# Side-chain substitutions in a nanobody modelled against Ribonuclease 3

A methionine, with its flexible, hydrophobic side chain, marks the site examined here on Ribonuclease 3 from Armatimonas. It lies in a helical stretch with lysine and leucine neighbours, beside loops that present an arginine and an aspartate. The structures and effects that follow come from computation, so they are plausible predictions that no measurement has confirmed.

Target sequence: MPAFAKRWGFAPGSALLEQALTHRSAAPHPHSNERLEFLGDALLNVYVARLLMDALPDAAEGTLTLARASVVDRETQADAAQVLGVPELLRLDPGGQKMGLAQQTRLLSGAYEALVGALYQEAGEAVALAFVEATLAEPLQAVIQNPATKHPKSRLQEALQAQGRKKPEYRALDSGPQQEPVTVEVLCEGTLLGTGTGRALRAAERAAALDALAHLTDTPPGRML

Starting binder, a nanobody of 113 residues: EVQLVESGGGVVQPGGSLRLSCVASRIDISKNVMAWYRQTPGNQRDWLATIDFLGNAAYADSVKGRFTVSRDNAKNTVYLQMNSLRPEDTALYYCRDFQYGYWGQGTLVTVSS

Folding the sequences together gives this model.
Amino acid sequence: MPAFAKRWGFAPGSALLEQALTHRSAAPHPHSNERLEFLGDALLNVYVARLLMDALPDAAEGTLTLARASVVDRETQADAAQVLGVPELLRLDPGGQKMGLAQQTRLLSGAYEALVGALYQEAGEAVALAFVEATLAEPLQAVIQNPATKHPKSRLQEALQAQGRKKPEYRALDSGPQQEPVTVEVLCEGTLLGTGTGRALRAAERAAALDALAHLTDTPPGRML
Amino acid sequence: EVQLVESGGGVVQPGGSLRLSCVASRIDISKNVMAWYRQTPGNQRDWLATIDFLGNAAYADSVKGRFTVSRDNAKNTVYLQMNSLRPEDTALYYCRDFQYGYWGQGTLVTVSS
Repeated sequence: MPAFAKRWGFAPGSALLEQALTHRSAAPHPHSNERLEFLGDALLNVYVARLLMDALPDAAEGTLTLARASVVDRETQADAAQVLGVPELLRLDPGGQKMGLAQQTRLLSGAYEALVGALYQEAGEAVALAFVEATLAEPLQAVIQNPATKHPKSRLQEALQAQGRKKPEYRALDSGPQQEPVTVEVLCEGTLLGTGTGRALRAAERAAALDALAHLTDTPPGRML
Repeated sequence: EVQLVESGGGVVQPGGSLRLSCVASRIDISKNVMAWYRQTPGNQRDWLATIDFLGNAAYADSVKGRFTVSRDNAKNTVYLQMNSLRPEDTALYYCRDFQYGYWGQGTLVTVSS
């Protein structure tokens, strides 16, 4: 039994915990996690909204909507799943395991939502809310401290759309020792817009988006939405 | 409804070769991960090979070097080329999609002297 599962009140041999950690490639409905993901998705949105309402009592609805979106996005959920050790716990088809598909954002975010749904059903709302607050503490703190700041990748996408251009594409320039730094280019329709580096892929992507934003003619650097 | 239909099974002598096909309908395999399994009577289905939508493949140790999985997205089809067949390869062979978990009906391969 994983340490987080005991901490948060999953019983030994919990069928709901097992289901939450079972991708549909490993077992069919009703033994796979997609129904728990469906429930957990709804609960996550409610719980994060409640936490933001309490933390930001004077924020306008538009600010709360943007803050919630950044906290519950798939990449944020996948990061939480990583911290919980989900890649090592997720049951997949053996080929998927060998190919490292347990590291994919969609699988990890789905499993995180399924864990929220499973914990709600096993231990109730108060425990599930506490689990969400604890496992998303860092992204929650970030948006509470800076609620008006949009994520740089979202800002770049919106700026390009305002110019009638397509979505940006990010590519890593894999180089050297594999650990650091990671270098990423951001392009729009094949045109290089910016570059960035970071200790991890997501940090490098954010840096590349910021670089691109600084160079757009219709969007001055440092302009906030 | 989604269908995965295997074909190409039959009787072959040890050391021989067969090529299995899995034709998908009402599911687009071009953005899917596809797998081959086999089953002998009284046993669980054993995983054999998986191919992702970029063409990368992984194999079980028991078939590595003898079996090759491939895909033809234009025909919505996945293949299993089986070489150097052994009597222990006798089984019902299934394909499966990773994303939704559908199974085919299976095709029988018999390897006997």

Numbering is sequential along each chain, with no antibody scheme applied. In the starting model, the nanobody's second binding loop (CDR2) lies against target Met99 and Lys98, while its CDR3 reaches target Arg24, Ser25 and nearby leucines. Every substitution is made in the binder, and each variant is compared with the best design so far, called the incumbent.

1. Ile51→Phe with Asp52→Glu, both in CDR2, is predicted to impair binding. In the incumbent, Asp52 rests against target Met99 and Ile51 only grazes it. The variant cannot be placed reliably, so crowding by the larger side chains is only a conjecture.

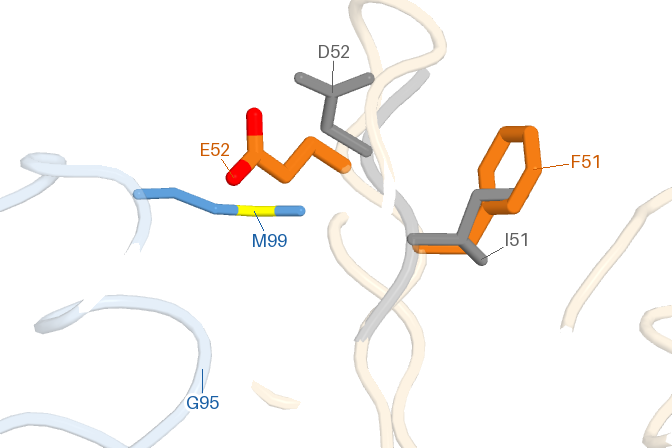
Ile51→Phe and Asp52→Glu are overlaid on the earlier pose near target Gly95 and Met99, with old side chains gray, new ones orange and target residues blue. In every panel, a dashed line is a polar contact in that particular model; some don't hold up in repeat predictions, and the text doesn't count them.

2. Computed binding goes down with Ile51→Arg in CDR2 and Phe98→Leu in CDR3. The binder's Phe98 ring ordinarily sits among target His23, Ser25, Leu92, Asp93, Leu101 and Leu107. Leucine may fill that space poorly, but the pose is uncertain, and the new charge beside target Met99 could also be responsible.

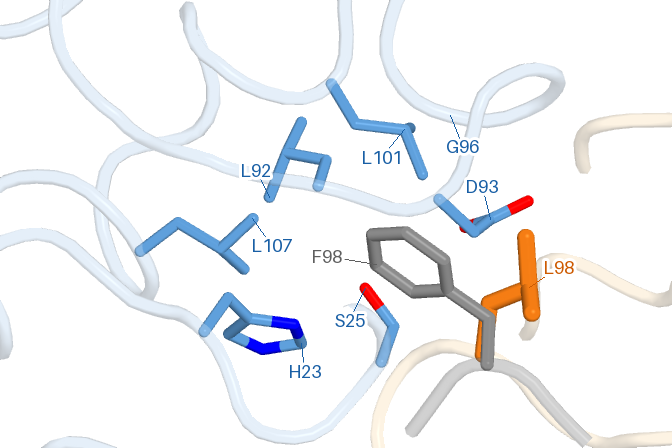
Phe98→Leu is shown among target His23, Ser25, Leu92, Asp93, Leu101 and Leu107.

3. For Ala58→Ser in CDR2 and Tyr100→Phe in CDR3, the predicted effect is negative. Ala58 lies against target Lys98 and Met99, whereas Tyr100 scarcely reaches target Arg24. A hydroxyl may suit the Met99 surface less well than a methyl, although no dependable arrangement emerges to support this.

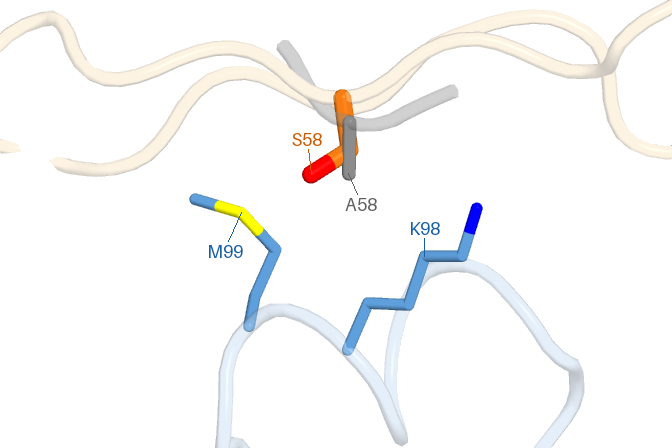
Ala58→Ser is shown beside target Lys98 and Met99.

4. The modelled interaction gets weaker when Ile51→Arg accompanies Gly101→Lys in CDR3. The original residues only brush target Met99 and Arg24, respectively. Lysine could be repelled by that arginine, but the variant's position is unresolved and either added charge may matter.

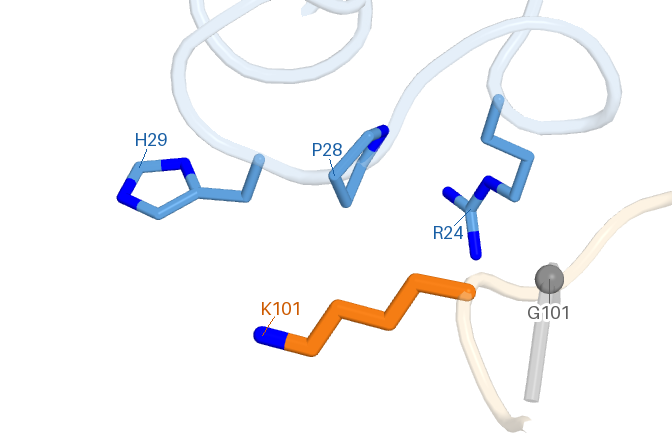
Gly101→Lys is overlaid on the earlier pose near target Arg24, Pro28 and His29.

5. Asn56→Leu in CDR2, paired with Phe98→Met, is predicted to impair binding. Asn56 has little contact with target Met99, while Phe98 is well surrounded. A flexible methionine may be a poor replacement for a rigid ring, though the model offers no trustworthy pose and cannot separate the substitutions.

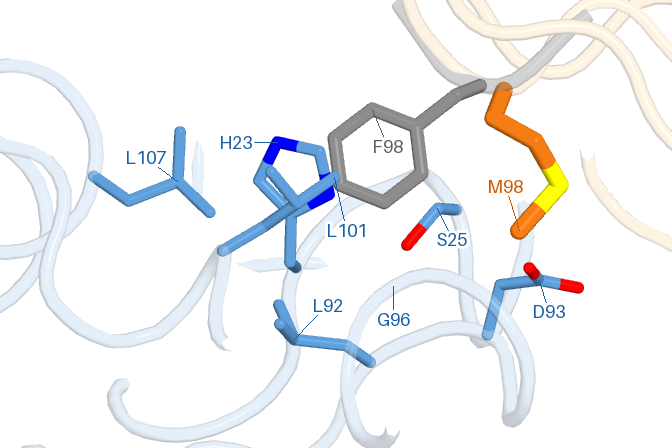
Phe98→Met is overlaid on the earlier pose among target His23, Leu92, Leu101 and Leu107.

6. With Asp52→Asn in CDR2 and Gln99→Met in CDR3, computed binding goes down. The first removes a charge beside target Met99, and the second alters a residue whose backbone hydrogen-bonds to target Arg24. No reliable complex is obtained, so the contacts leave the decline unexplained. The starting design remains the incumbent.

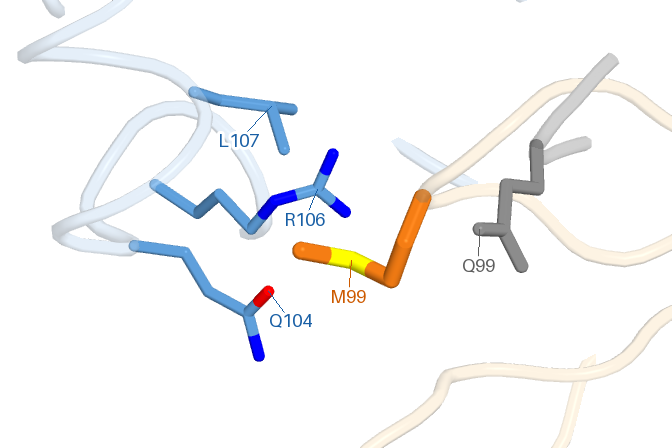
Gln99→Met is shown near target Gln104, Arg106 and Leu107.

7. Leu54→Gly in CDR2 with Gly101→Ser in CDR3 is predicted to improve binding greatly. Position 54 makes no persistent contact in either form. Ser101 rests against target Arg24 and hydrogen-bonds to its backbone, where glycine barely reached, while binder Thr50 loses its hydrogen bond to target Asp93. A small polar side chain plausibly suits this loop, but neither substitution can be credited alone. Both enter the incumbent.

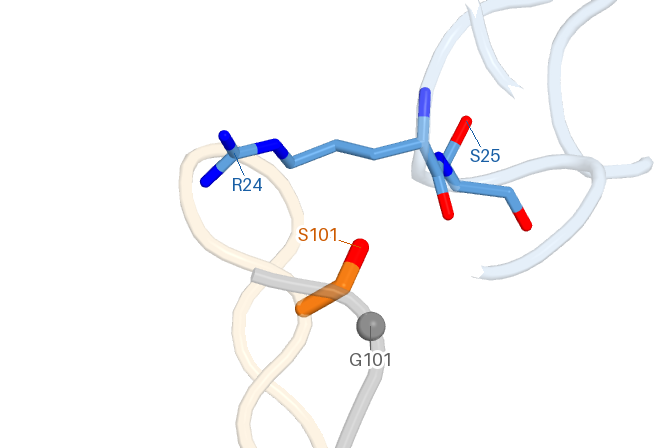
Gly101→Ser is shown beside target Arg24 and Ser25.

8. Ala58→Val alone, in CDR2, makes the modelled interaction stronger. Valine keeps alanine's partners, target Lys98 and Met99. Its additional methyl groups probably cover more of the methionine and the hydrocarbon stem of the lysine. The substitution is carried forward.

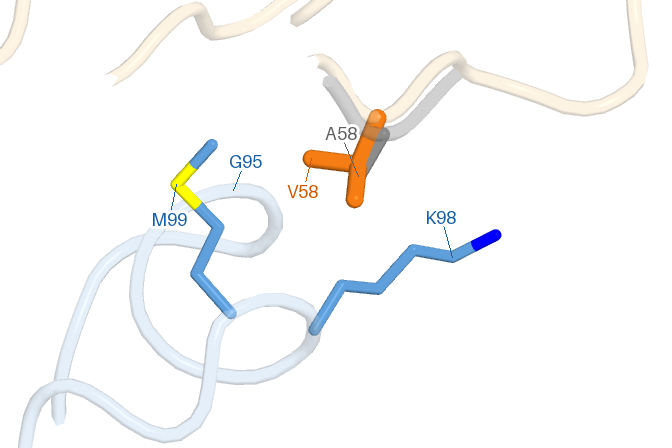
Ala58→Val is shown against target Gly95, Lys98 and Met99.

9. The predicted effect of Thr50→Ile in CDR2 with Ser101→Arg is strongly negative. Thr50 contacts target Met99, and Ser101 hydrogen-bonds to the backbone of target Arg24 and Ser25. The variant has no convincing pose. As with the earlier lysine, a long cation near target Arg24 may be unwelcome, but isoleucine could contribute too.

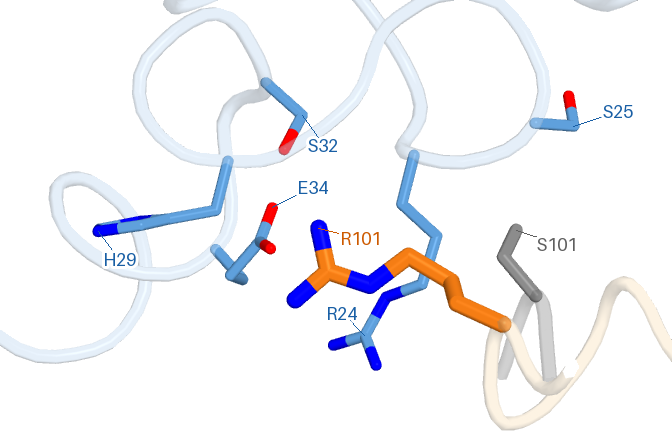
Ser101→Arg is overlaid on the earlier pose near target Arg24, Ser25, His29 and Glu34.

10. Computed binding goes up with Asn32→Asp in CDR1 and Gln99→Asp in CDR3. Position 32 has no lasting contact before or after. Gln99 only skims target His23, Arg24 and Arg106 in the incumbent, whereas Asp99 forms a salt bridge with Arg106 and a hydrogen bond from its own backbone to Arg24. Charge complementarity is the likely explanation, though it is not isolated. Both substitutions are retained.

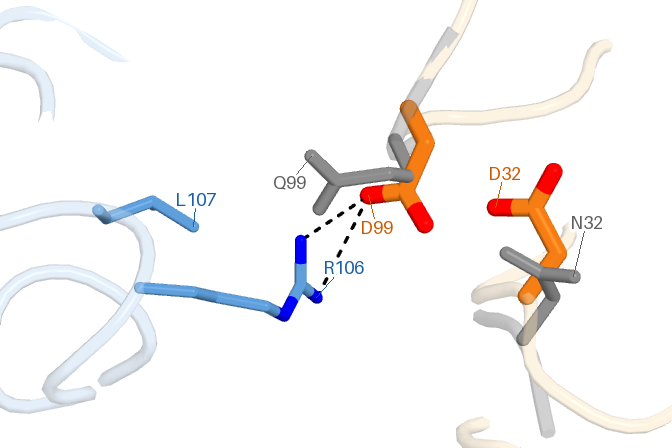
Gln99→Asp and Asn32→Asp are shown with target Arg106 and Leu107.

11. Under Val58→Ser and Tyr59→Phe, both in CDR2, the modelled interaction gets much weaker. Val58 spans target Gly95, Lys98 and Met99, but serine keeps only Met99. Phe59 makes a backbone hydrogen bond to target Lys98, which Tyr59 hardly touched. The lost nonpolar coverage may outweigh that bond, consistent with the earlier gain from valine.

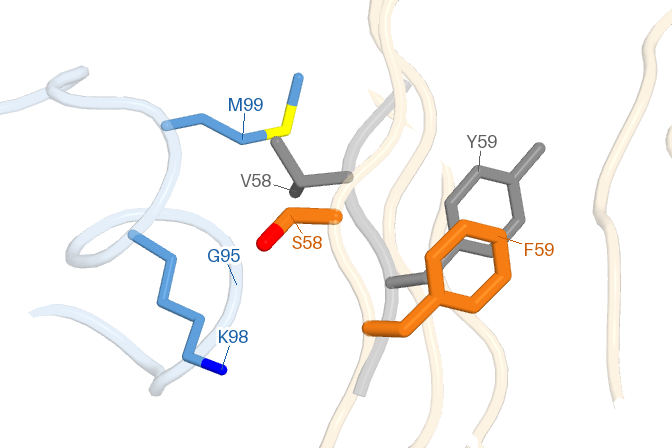
Val58→Ser and Tyr59→Phe are shown beside target Gly95, Lys98 and Met99.

12. Val33→Trp in CDR1 leaves computed binding essentially unchanged. Tryptophan keeps valine's contact with target Leu101 and extends to target Gln104 and Arg106. Binder Lys31 and Ser101 gain hydrogen bonds to target Arg106 and Ser25, respectively, but the salt bridge from binder Arg96 to target Asp93 disappears. These changes may cancel, and the incumbent keeps valine.

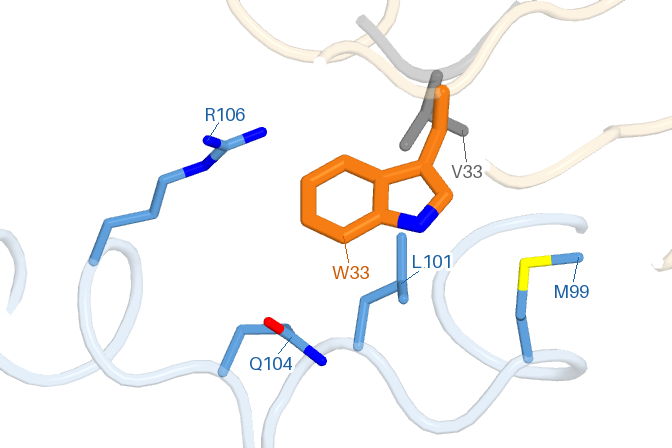
Val33→Trp is shown near target Met99, Leu101, Gln104 and Arg106.

13. The CDR3 pair Phe98→Asn and Asp99→Trp is predicted to impair binding severely. Asn98 makes only glancing contacts where the ring fitted closely, and no longer reaches target Leu92 or Leu107. Trp99 keeps the backbone hydrogen bond to target Arg24 but merely leans on target Arg106, without a salt bridge. Binder Arg96 also loses its bridge to target Asp93. Both hydrophobic burial and charge pairing appear to suffer.

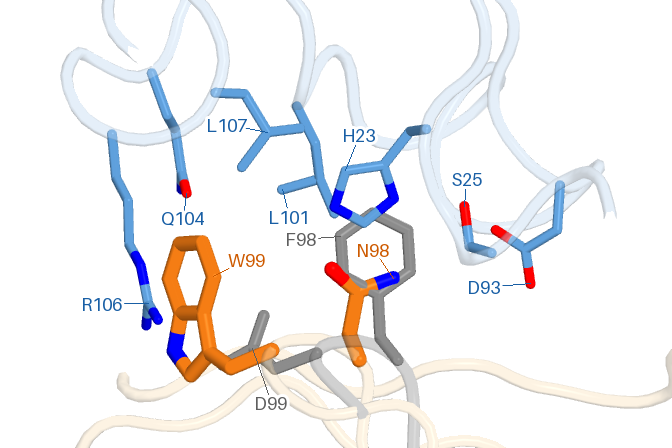
Phe98→Asn and Asp99→Trp are shown among target His23, Asp93, Leu101, Arg106 and Leu107.

14. When Phe98→Leu is made on its own in CDR3, computed binding goes down sharply. The ring's contacts with target His23, Leu92, Leu101, Leu107 and their neighbours give way to an indeterminate pose. Since leucine is also hydrophobic, the pocket seems to need the size or flatness of phenylalanine, which fits the methionine and asparagine variants as well.

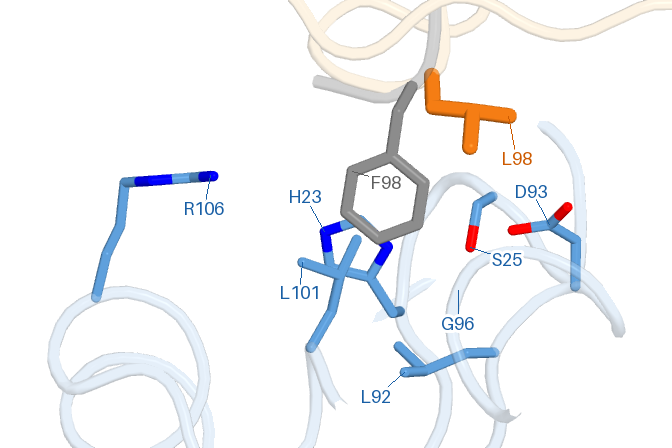
Phe98→Leu is shown among target His23, Ser25, Leu92, Asp93, Gly96 and Leu101.

15. Asp52→Asn together with Val58→Ser has a large negative predicted effect. Both original CDR2 residues lie against target Met99, and Val58 also covers target Gly95 and Lys98. The model cannot place this variant with confidence. Each substitution has appeared in an earlier unfavourable pair, so their shares remain unknown.

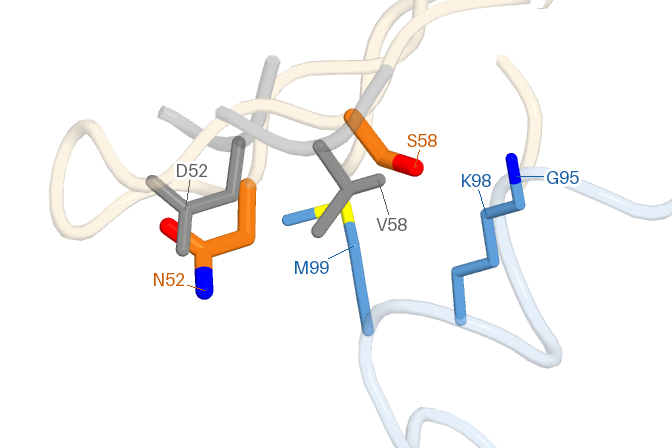
Val58→Ser and Asp52→Asn are shown near target Gly95, Lys98 and Met99.

16. For Ile51→Val in CDR2, the predicted effect is neutral. Both side chains make only fleeting contact with target Met99, so the removed carbon probably contributes little to the interface. Isoleucine stays in the incumbent.

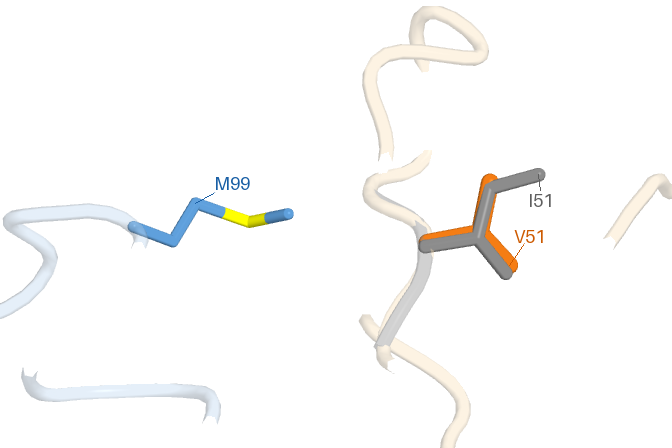
Ile51→Val is shown near target Met99.

17. The modelled interaction gets far weaker with Asp52→Tyr in CDR2 and Asp99→Gln in CDR3. Tyrosine adds bulk where Asp52 meets target Met99, and neutral glutamine cannot reproduce the salt bridge to target Arg106. The pose is unreliable, but glutamine was compatible with earlier incumbents, which casts some suspicion on the tyrosine.

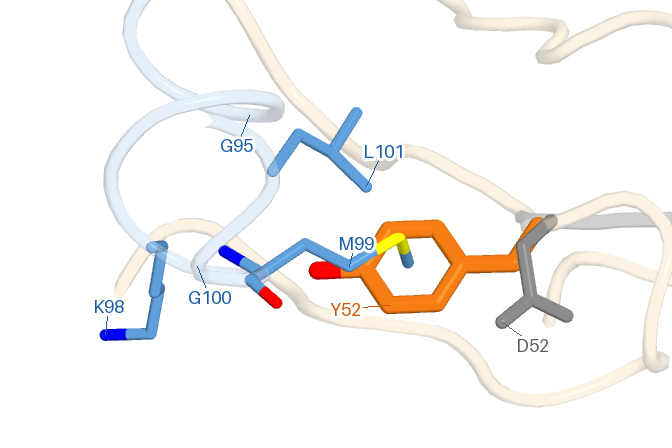
Asp52→Tyr is overlaid on the earlier pose near target Gly95, Lys98, Met99 and Leu101.

18. With Tyr100→Asn and Ser101→Gly in CDR3, computed binding stays about level. Glycine gives up serine's hydrogen bond to target Arg24, while Asn100 bonds through its backbone to that residue, which tyrosine only brushed. The bridge from binder Arg96 to target Asp93 is lost. One hydrogen bond may stand in for the other, suggesting that Ser101 is not indispensable. The incumbent is kept.

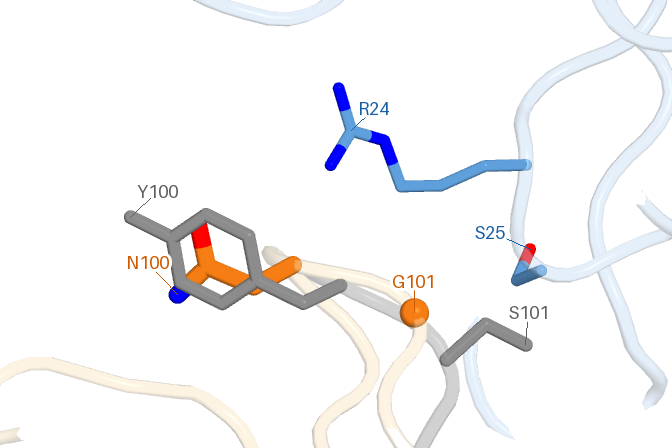
Ser101→Gly and Tyr100→Asn are shown beside target Arg24 and Ser25.

The best design overall is variant 10, which carries Asn32→Asp, Leu54→Gly, Ala58→Val, Gln99→Asp and Gly101→Ser. Its interface is modelled with confidence, and its predicted binding is far stronger than that of the starting nanobody.

Final sequence: EVQLVESGGGVVQPGGSLRLSCVASRIDISKDVMAWYRQTPGNQRDWLATIDFGGNAVYADSVKGRFTVSRDNAKNTVYLQMNSLRPEDTALYYCRDFDYSYWGQGTLVTVSS

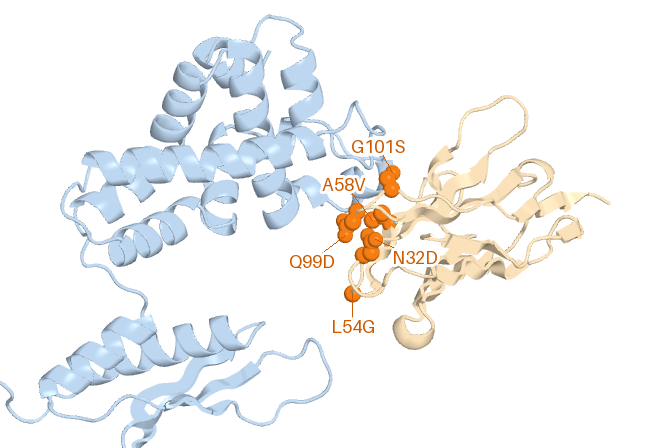
The whole final complex is shown with the target pale blue, the binder pale orange and the side chains that differ from the start as orange spheres.

Against this target, the predictions favor phenylalanine at binder position 98, in the pocket lined by target His23, Leu92, Leu101 and Leu107, and a compact hydrophobic residue such as valine at binder position 58, over target Gly95, Lys98 and Met99. These two preferences rest on single substitutions. Framework Trp47 and Tyr37, never varied, support the interface by covering target Pro94, Gly95 and Lys98 and by hydrogen-bonding to target Asp93.

Less directly, the predictions favor complementary charges, with binder Asp99 facing target Arg106 and binder Arg96 facing target Asp93, plus a hydrogen bond to target Arg24 from binder position 100 or 101. Extra bulk at binder position 33 brings no net gain. The clearest thing to avoid is a smaller, non-aromatic residue at binder position 98. Serine at 58, long cations at 101, large residues at 51 and replacements for Asp52 also fare poorly in the predictions, although each appears only alongside another substitution.